# Side-chain changes in a minibinder for a Shewanella phage protein

The target is a putative phage tail assembly chaperone from an unclassified Shewanella, or possibly one domain of it.

Target sequence: MKKDDMKAIPENEALALLKGMQGAKSVTVPVFLQRQKLHDGVTFSVSLADYNKFLNASQSGKVSLTVASKDLLMHTVDKEHKAFLTELLGVTGMLDFVMGEVIKEVAPHVSSTLD

Starting minibinder: SELDLDEEELERLSPRELRRLIRAVRRAARRAGDEEARNIARRFAGQARAYIEEIESGEPLEEEISSLFNGMNFLHRTFVQRMRRIEAAQ

In silico complex, binder last:
């Protein structure tokens, strides 16, 4: 019902919104482990090119998800957080956790808008 | 396919339904005979179980639940895309 009642915003406003979304996206990931906050926010700067490179690599069948994920994260993390990230990614499950947080912020939310 | 759930559908699953999805994902990966699909399914199962444990703990930390869900959803989406590639190659 609510989806059918929604009207699109004016096109000029939509275009301005889209243009604002086209740059590199800053993503900040607070880190919790064993119910303790280990970091206030590991920061990544992810461009569309970075994201597309990850998608292509992960879908190629030539590299594992682990390799593609580590390449994305290590390439995009702020230099001051790189040592912490290196240690964090050595902990079981943390690679997928961090990827989940980063991808949520940079990937389009297509299915949510259709439901 | 029955495994292709969007984010909202995945979030609405009960722990019992999610455990059922874990089994279906692992079964599909084994039938495909694809090592990468099997690795993704295994990691999905791990994240999904951690998510279930946090929900069932009775003392939810919203940030941990959200983070575990995001990791689980990422792996689920990646699994579905891998399976679609495998099906397209057959």
């Amino acid at each position: 019902m609510k989806k059918d009642d929604m009207k699109a915003i004016p096109e000029n406003e939509a275009l301005a919104l889209l243009k604002g979304m086209q740059g590199a996206k800053s993503v900040t990931v607070p880190v919790f482990l064993q119910r303790q906050k280990l970091h206030d926010g590991v920061t990544f700067s992810v461009s569309l090119a970075d994201y597309n490179k990850f998608l292509n690599a992960s879908q190629s069948g030539k590299v594992s998800l682990t390799v593609a994920s580590k390449d994305l994260l290590m390439h995009t993390v702020d230099k001051e957080h790189k040592a912490f990230l290196t240690e964090l990614l050595g902990v079981t499950g943390m690679l997928d956790f961090v990827m989940g947080e980063v991808i949520k912020e940079v990937a389009p939310h297509v299915s949510s808008t259709l439901d | 396919s029955e495994l292709d759930l969007d984010e909202e559908e995945l979030e609405r699953l009960s722990p019992r339904e999610l455990r059922r999805l874990i089994r279906a994902v692992r079964r599909a990966a084994r039938r495909a005979g694809d090592e990468e699909a099997r690795n993704i399914a295994r990691r999905f199962a791990g994240q999904a179980r951690a998510y279930i444990e946090e929900i069932e703990s009775g003392e939810p930390l919203e940030e941990e639940i959200s983070s575990l869900f995001n990791g689980m959803n990422f792996l689920h989406r990646t699994f579905v895309q891998r399976m679609r590639r495998i099906e397209a190659a057959q």

None of these binders has been made or assayed, so every structure and effect on binding is a prediction.

Round 1. The starting binder, the first working design, receives Glu59Tyr and Leu75Ala. Its loop residue Glu59 hydrogen-bonds through the backbone to target Arg35, while Leu75, in helix 4, rests against target Asp96. Predicted affinity falls sharply, and the model cannot place the variant with confidence. Alanine may leave a gap where leucine sat, although the loop change could also be responsible.

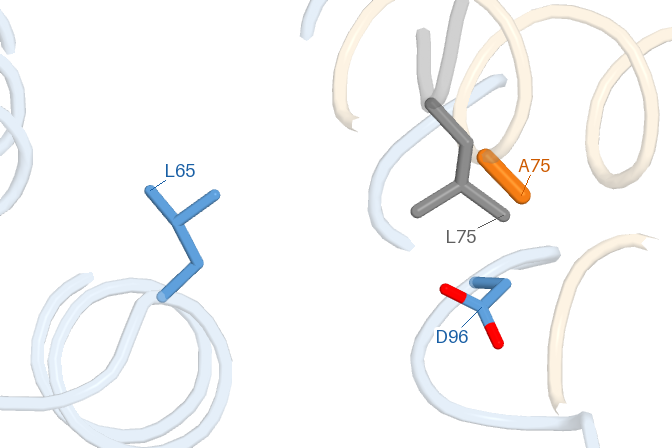
Leu75Ala beside target Leu65 and Asp96, with the old side chain gray, the new one orange and target residues blue. Each close-up shows one of several predicted models, with close polar atoms joined by dashes; the description keeps to bonds found in a majority of the models.

Round 2. Glu36Ile is paired with Glu59Asp. In binder helix 3, Glu36 lies against target Ser64 and hydrogen-bonds to the backbone of target Leu65; Glu59 bonds to target Arg35. The variant comes out far behind in the prediction. Asp59 keeps its backbone bond, but Ile36 only grazes target Gly61. The likelier cause is therefore at position 36, where a hydrocarbon side chain cannot accept a hydrogen bond.

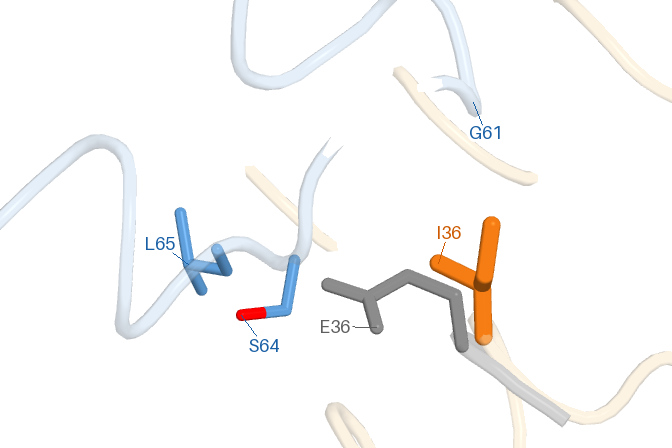
Glu36Ile with target Gly61, Ser64 and Leu65.

Round 3. The changes are Asp6Ser, Glu7Asp and Gln47His. Binder Asp6 sits near the like-charged target Asp115, Glu7 forms a salt bridge with target Lys104, and Gln47 touches target Asp96 and bonds to the Gly93 backbone. Predicted affinity is essentially unchanged, and the working design stays. Ser6 and Asp7 make no lasting contact, while His47 lies against target Gly93, Asp96 and Phe97. Relieved repulsion and new packing may offset the lost bonds, or these contacts may simply matter little.

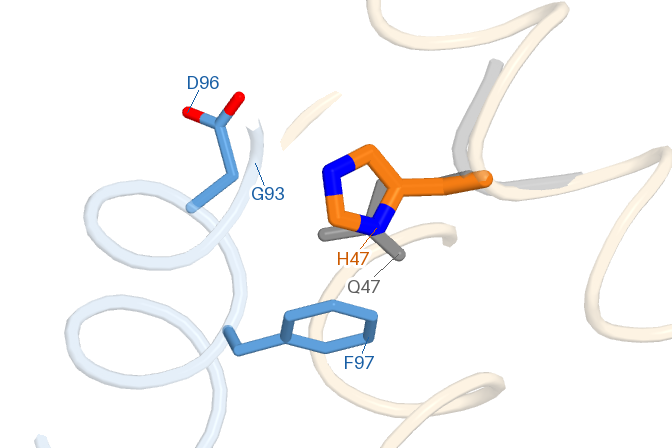
Gln47His with target Gly93, Asp96 and Phe97.

Round 4. Arg43Tyr, Glu64Tyr and Ser67Gln enter together. Binder Arg43 hydrogen-bonds to target Thr66 and pairs with Asp96, Glu64 bonds to the target's Arg35 backbone, and Ser67 touches target Phe97 and bonds to Glu101. By the model, this variant is less likely to bind. Tyr43 keeps the Thr66 bond but has no charge for Asp96. Tyr64 and Gln67 give up their original hydrogen bonds and both pack against target Phe32 and Phe97, with Gln67 also bonding to the Pro30 backbone. Binder Glu63 gains a salt bridge to target Lys37. The added contacts apparently do not repay the polar ones lost.

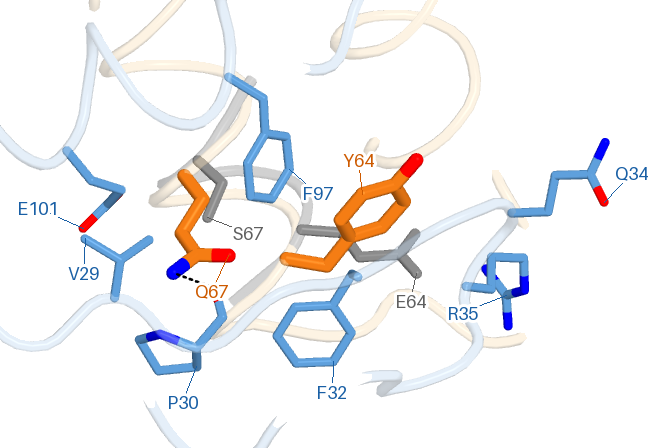
Ser67Gln and Glu64Tyr near target Pro30, Phe32, Arg35, Phe97 and Glu101.

Round 5. Glu7Ala accompanies Phe74Pro. Binder Glu7 pairs with target Lys104, and Phe74, in helix 4, nestles among target Phe54, Leu65, Met99, Gly100 and Ile103. The prediction puts the pair far behind, with no dependable complex. Since round 3 lost the same salt bridge without net cost, suspicion rests on proline, which removes the ring from a hydrophobic patch and may bend the helix.

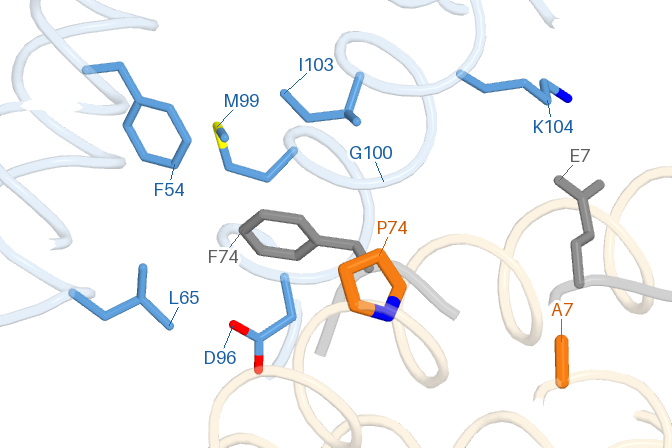
Phe74Pro and Glu7Ala with target Phe54, Leu65, Met99, Ile103 and Lys104.

Round 6. This round combines Glu8His, Glu36Ala and Gln47Glu. Binder Glu8 is close to the acidic target Asp115, Glu36 contacts target Ser64 and Leu65, and Gln47 contacts target Gly93 and Asp96. Modelled affinity drops steeply, and the binder's position becomes uncertain. Ala36 cannot make glutamate's hydrogen bond, and Glu47 would bring a negative charge up to target Asp96; either could explain the loss.

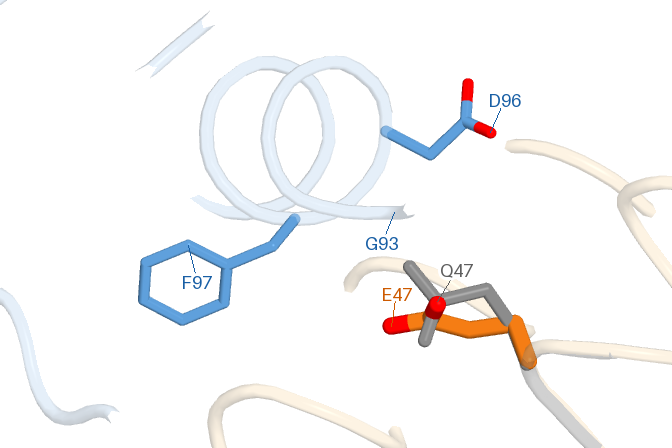
Gln47Glu, overlaid on the working design's pose, with target Gly93, Asp96 and Phe97.

Round 7. Leu61Asn and Phe74Met alter a binder loop residue lying against target Arg35 and the ring in the target's hydrophobic patch. Binding becomes much less likely in the model, which finds no convincing arrangement. Methionine is hydrophobic, but its flexible chain may be a poor substitute for a flat ring. Asparagine at 61 may add to the cost.

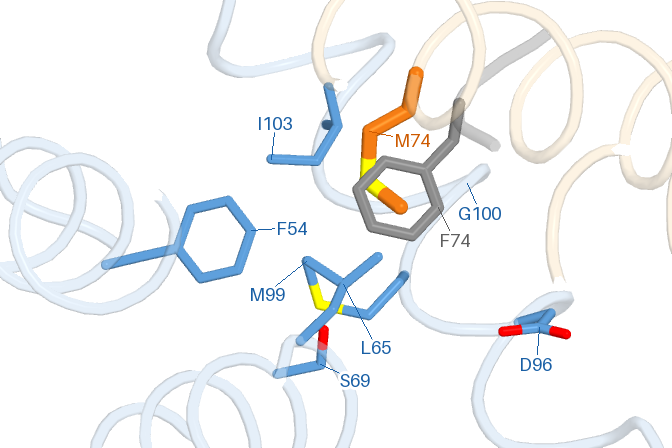
Phe74Met among target Phe54, Leu65, Met99, Gly100 and Ile103.

Round 8. Next come Leu61Asp and Gln81Met. Binder Leu61 leans on target Arg35, and Gln81, in helix 4, brushes target Gln59. Predicted affinity falls. Met81 now packs against Gln59, but Asp61 hardly reaches Arg35 despite their opposite charges. Leucine's nonpolar contact with that arginine may be worth more than a nearby negative charge.

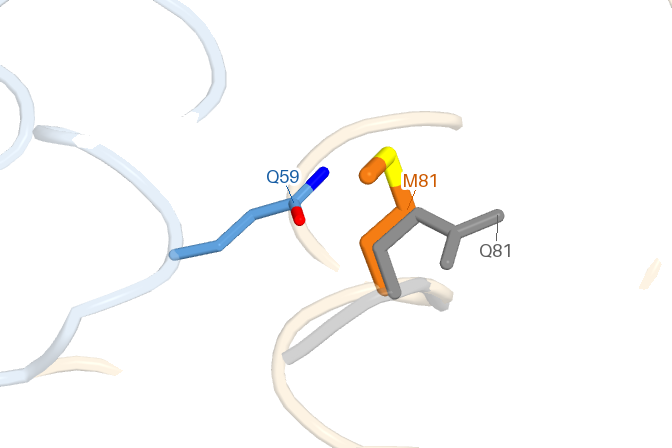
Gln81Met beside target Gln59.

Round 9. Glu59Ile and Leu75Tyr revisit the binder residues that meet target Arg35 and Asp96, respectively. The variant comes out far behind in the prediction and has no reliable placement. With round 1, this suggests that position 75 needs a side chain of about leucine's size, though both rounds also alter position 59.

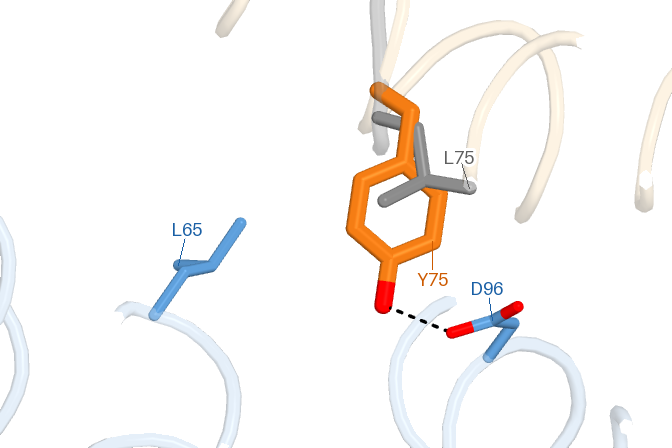
Leu75Tyr with target Leu65 and Asp96.

Round 10. Helix 4 receives Leu75Asn, Thr78Trp and Arg82Gln. The original residues rest on target Asp96, rest on target Leu65 and skim target Gly61, in that order. There is a large fall in predicted affinity, and no trustworthy complex emerges. Tryptophan may be too bulky beside Leu65, and asparagine offers less nonpolar surface than leucine, but the effects cannot be separated.

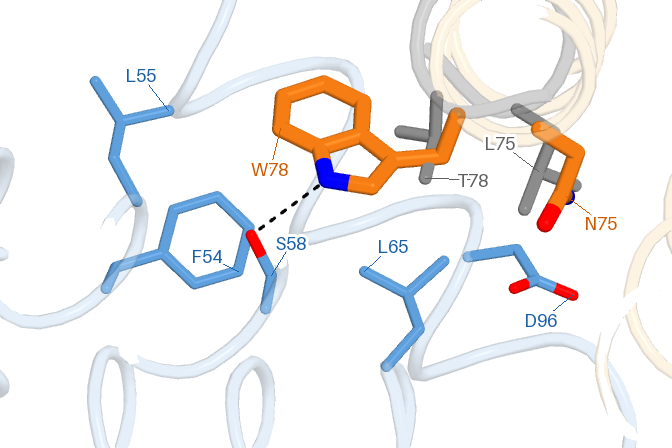
Thr78Trp and Leu75Asn near target Phe54, Leu55, Leu65 and Asp96.

Round 11. Asp6Arg, Phe74Tyr and Leu75Pro change the binder's acid near target Asp115, its ring in the hydrophobic patch and its leucine against target Asp96. The model rates binding as far less likely and settles on no clear orientation. Any benefit from the reversed charge is hidden, perhaps because Tyr74 would bury a hydroxyl or because Pro75 distorts the helix.

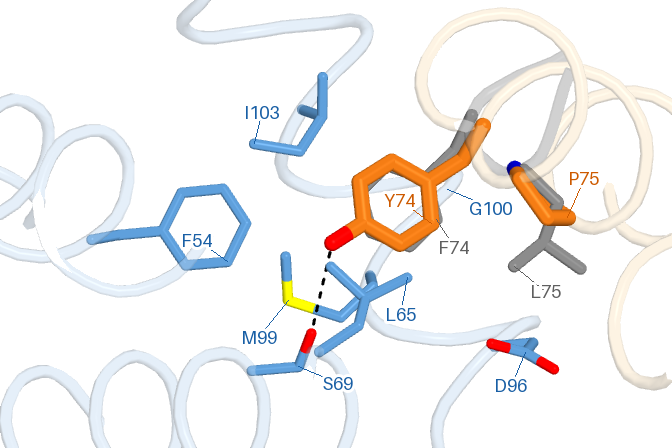
Phe74Tyr and Leu75Pro with target Phe54, Leu65, Asp96, Met99 and Ile103.

Round 12. Phe74Lys is joined by Gln81Tyr. Binder Phe74 fills the patch around target Leu65 and Met99, whereas Gln81 has only glancing contact with target Gln59. Predicted affinity plunges, leaving the complex poorly defined. The cost of burying a charged lysine among nonpolar side chains is the most plausible explanation.

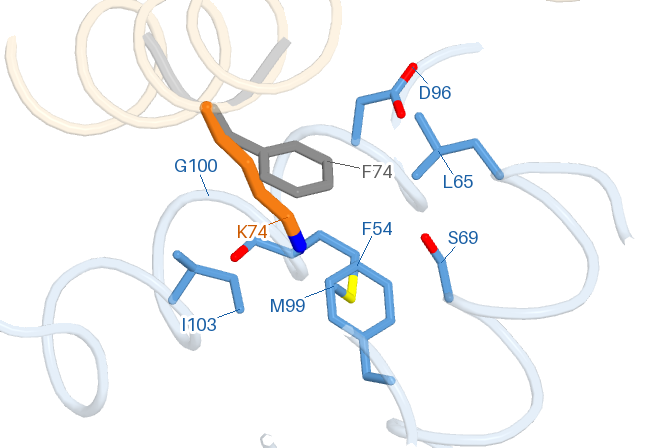
Phe74Lys, overlaid on the working design's pose, with target Phe54, Leu65, Met99 and Ile103.

Round 13. The changes are Gly46Arg, in helix 3, and Gly71Ala and Asn73Phe, in helix 4. Of the old residues only Gly71 reaches the target, lightly, at Asp96 and Gly100. This variant comes out ahead in the prediction and becomes the working design, carrying all three forward. Arg46 and Phe73 make no consistent target contact, and Ala71 just grazes target Asp96, Phe97 and Gly100, so contacts do not explain the gain. Replacing two flexible glycines may steady the helices.

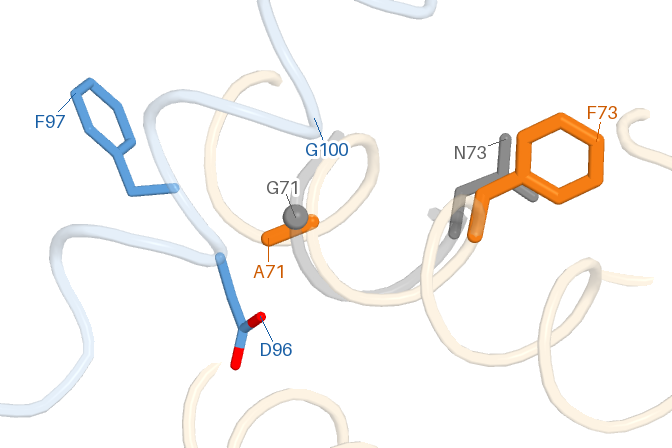
Gly71Ala and Asn73Phe, shown with target Asp96, Phe97 and Gly100.

Round 14. Thr78Pro is combined with Gln81Met. Binder Thr78 lies against target Leu65, and Gln81 by now hydrogen-bonds to target Gln59. Predicted affinity rises, and both changes join the working design. Pro78 stays against Leu65, while Met81 makes only faint contact with Gln59. Binder Ile40 gains contact with target Leu65, and Phe74 exchanges target Phe54 and Ile103 for Asp96. Proline may reshape helix 4 and reseat the binder, but neither change is tested alone.

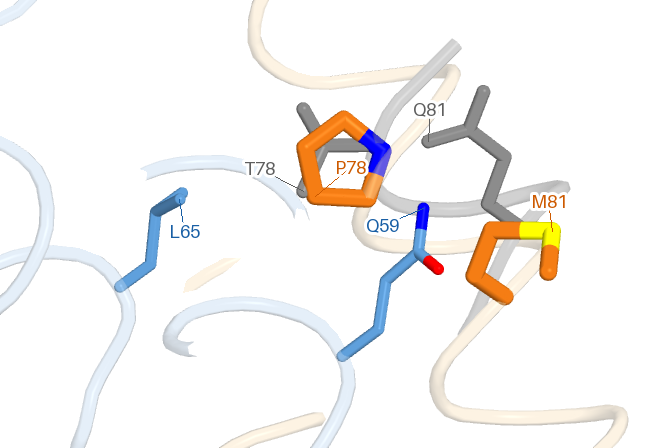
Thr78Pro and Gln81Met with target Gln59 and Leu65.

Round 15. Helix 3 receives Ile40Trp, Arg43Lys and Arg46Gln. Binder Ile40 packs against target Leu65, Arg43 bonds to target Thr66 and Asp96, and Arg46 now skims target Thr92 and Gly93. By the model, the variant is much less likely to bind, and its placement is unresolved. Tryptophan may crowd Leu65, while lysine keeps the charge but may not span two partners as arginine's broad tip does.

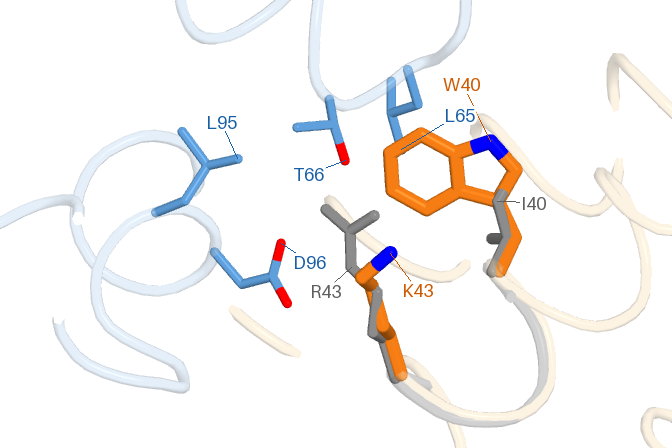
Arg43Lys and Ile40Trp, overlaid on the working design's pose, with target Leu65, Thr66 and Asp96.

Round 16. Glu8Asn, Pro78Leu and Arg85Tyr are introduced. Binder Glu8 neighbors target Asp115, Pro78 rests on target Leu65, and Arg85, late in helix 4, touches target Gly61 and bonds to the Ser60 backbone. The prediction leaves this variant far behind, without a credible complex. Leucine may be too large at 78 or undo proline's effect on the helix, and tyrosine may miss arginine's backbone bond.

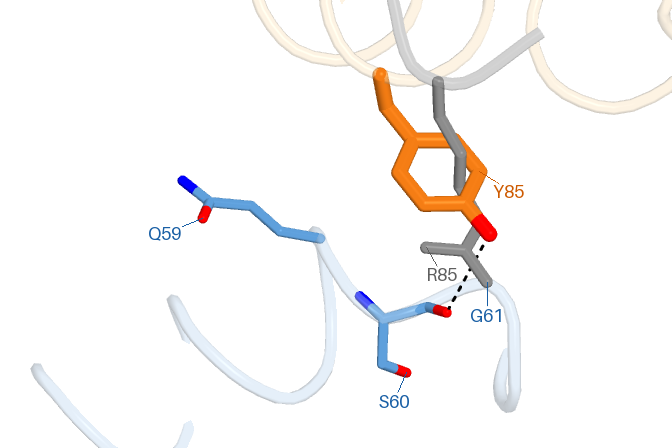
Arg85Tyr near target Gln59, Ser60 and Gly61.

Round 17. Asn70Tyr comes with Pro78Gln. In helix 4, Asn70 touches target Gly100 and Lys104 and hydrogen-bonds to Glu101, while Pro78 meets target Leu65. Predicted affinity falls a long way. Both new residues keep the packing, but Tyr70 lacks the Glu101 bond. Binder Glu7 loses target Lys104 and Phe74 loses target Asp96, as binder Gln47, Leu61 and Glu63 regain their starting contacts. The binder seems to slip back toward its earlier seating, perhaps for want of proline.

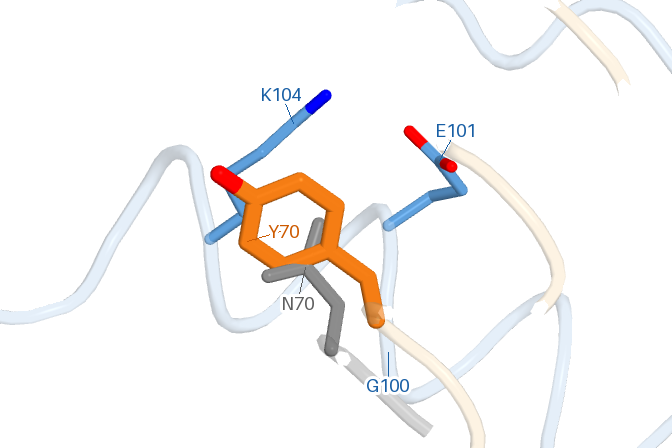
Asn70Tyr with target Gly100, Glu101 and Lys104.

Round 18. The changes are Glu8Arg, Arg43Tyr and Phe74Thr. Binder Glu8 is near target Asp115, Arg43 holds target Thr66 and Asp96, and Phe74 covers target Leu65, Asp96, Met99 and Gly100. Binding is far less likely by the model, which cannot dock the variant reliably. Giving up both a salt bridge and the ring probably outweighs any attraction between Arg8 and the target.

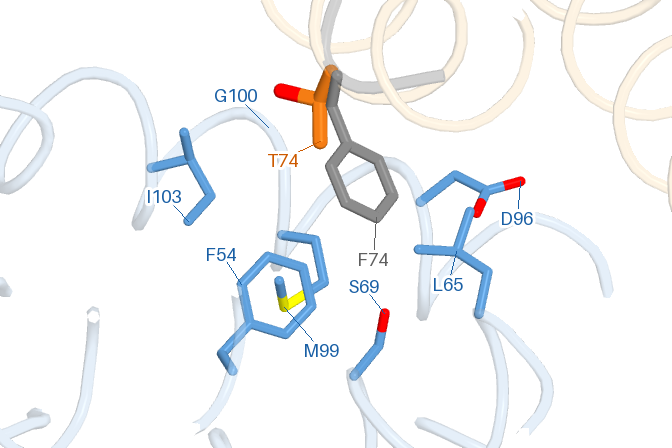
Phe74Thr, overlaid on the working design's pose, with target Leu65, Asp96, Met99 and Gly100.

Round 19. Glu17Ser is paired with Glu36Lys. Binder Glu17, in helix 2, has no regular target contact, whereas Glu36 meets target Ser64 and the Leu65 backbone. Predicted affinity drops heavily, and no well-defined complex remains. Position 36 is the likelier source, since lysine, like isoleucine and alanine before it, cannot accept a hydrogen bond through its side chain.

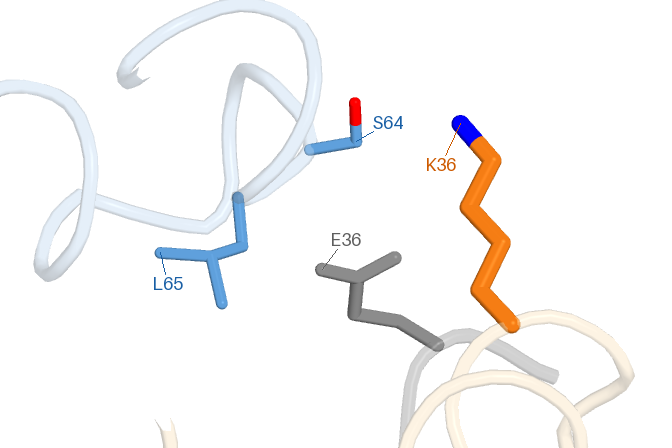
Glu36Lys, overlaid on the working design's pose, with target Ser64 and Leu65.

The best design is that of round 14, carrying Gly46Arg, Gly71Ala, Asn73Phe, Thr78Pro and Gln81Met. It comes out far ahead of the starting binder in the prediction, and its interface is modelled with confidence.

Final sequence: SELDLDEEELERLSPRELRRLIRAVRRAARRAGDEEARNIARRFARQARAYIEEIESGEPLEEEISSLFNAMFFLHRPFVMRMRRIEAAQ

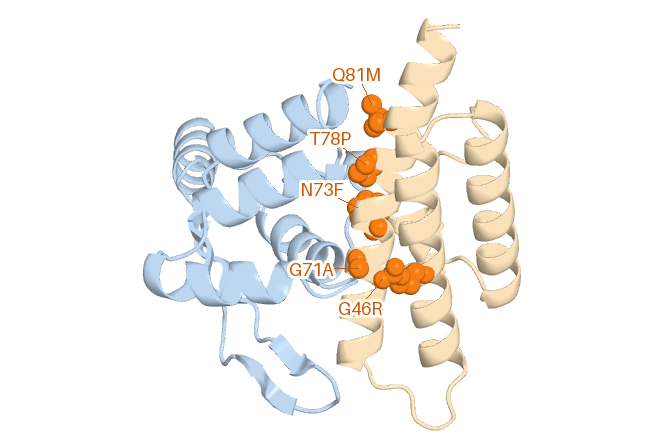
The whole final complex, with the target pale blue, the binder pale orange and the side chains that differ from the start as orange spheres.

The predictions favor a binder that covers the target's surface around Leu65, Met99 and Gly100 with nonpolar side chains: phenylalanine at 74, isoleucine at 40 and a compact proline at 78, with leucine at 75 against target Asp96. Around these they favor polar partners: glutamate at 36 for the target's Leu65 backbone, arginine at 43 for Thr66 and Asp96, serine at 67 and asparagine at 70 for Glu101, and arginine at 85 for the Ser60 backbone. The salt bridge from binder Glu7 to target Lys104 appears less critical, and helix-forming residues in place of glycine at 46 and 71 may help.

The predictions discourage replacing the binder's Phe74, Leu75, Glu36 or Arg43, putting large side chains at 40 or 78, and trading hydrogen bonds for extra bulk. Because every round combines changes, these preferences for single positions remain inferences.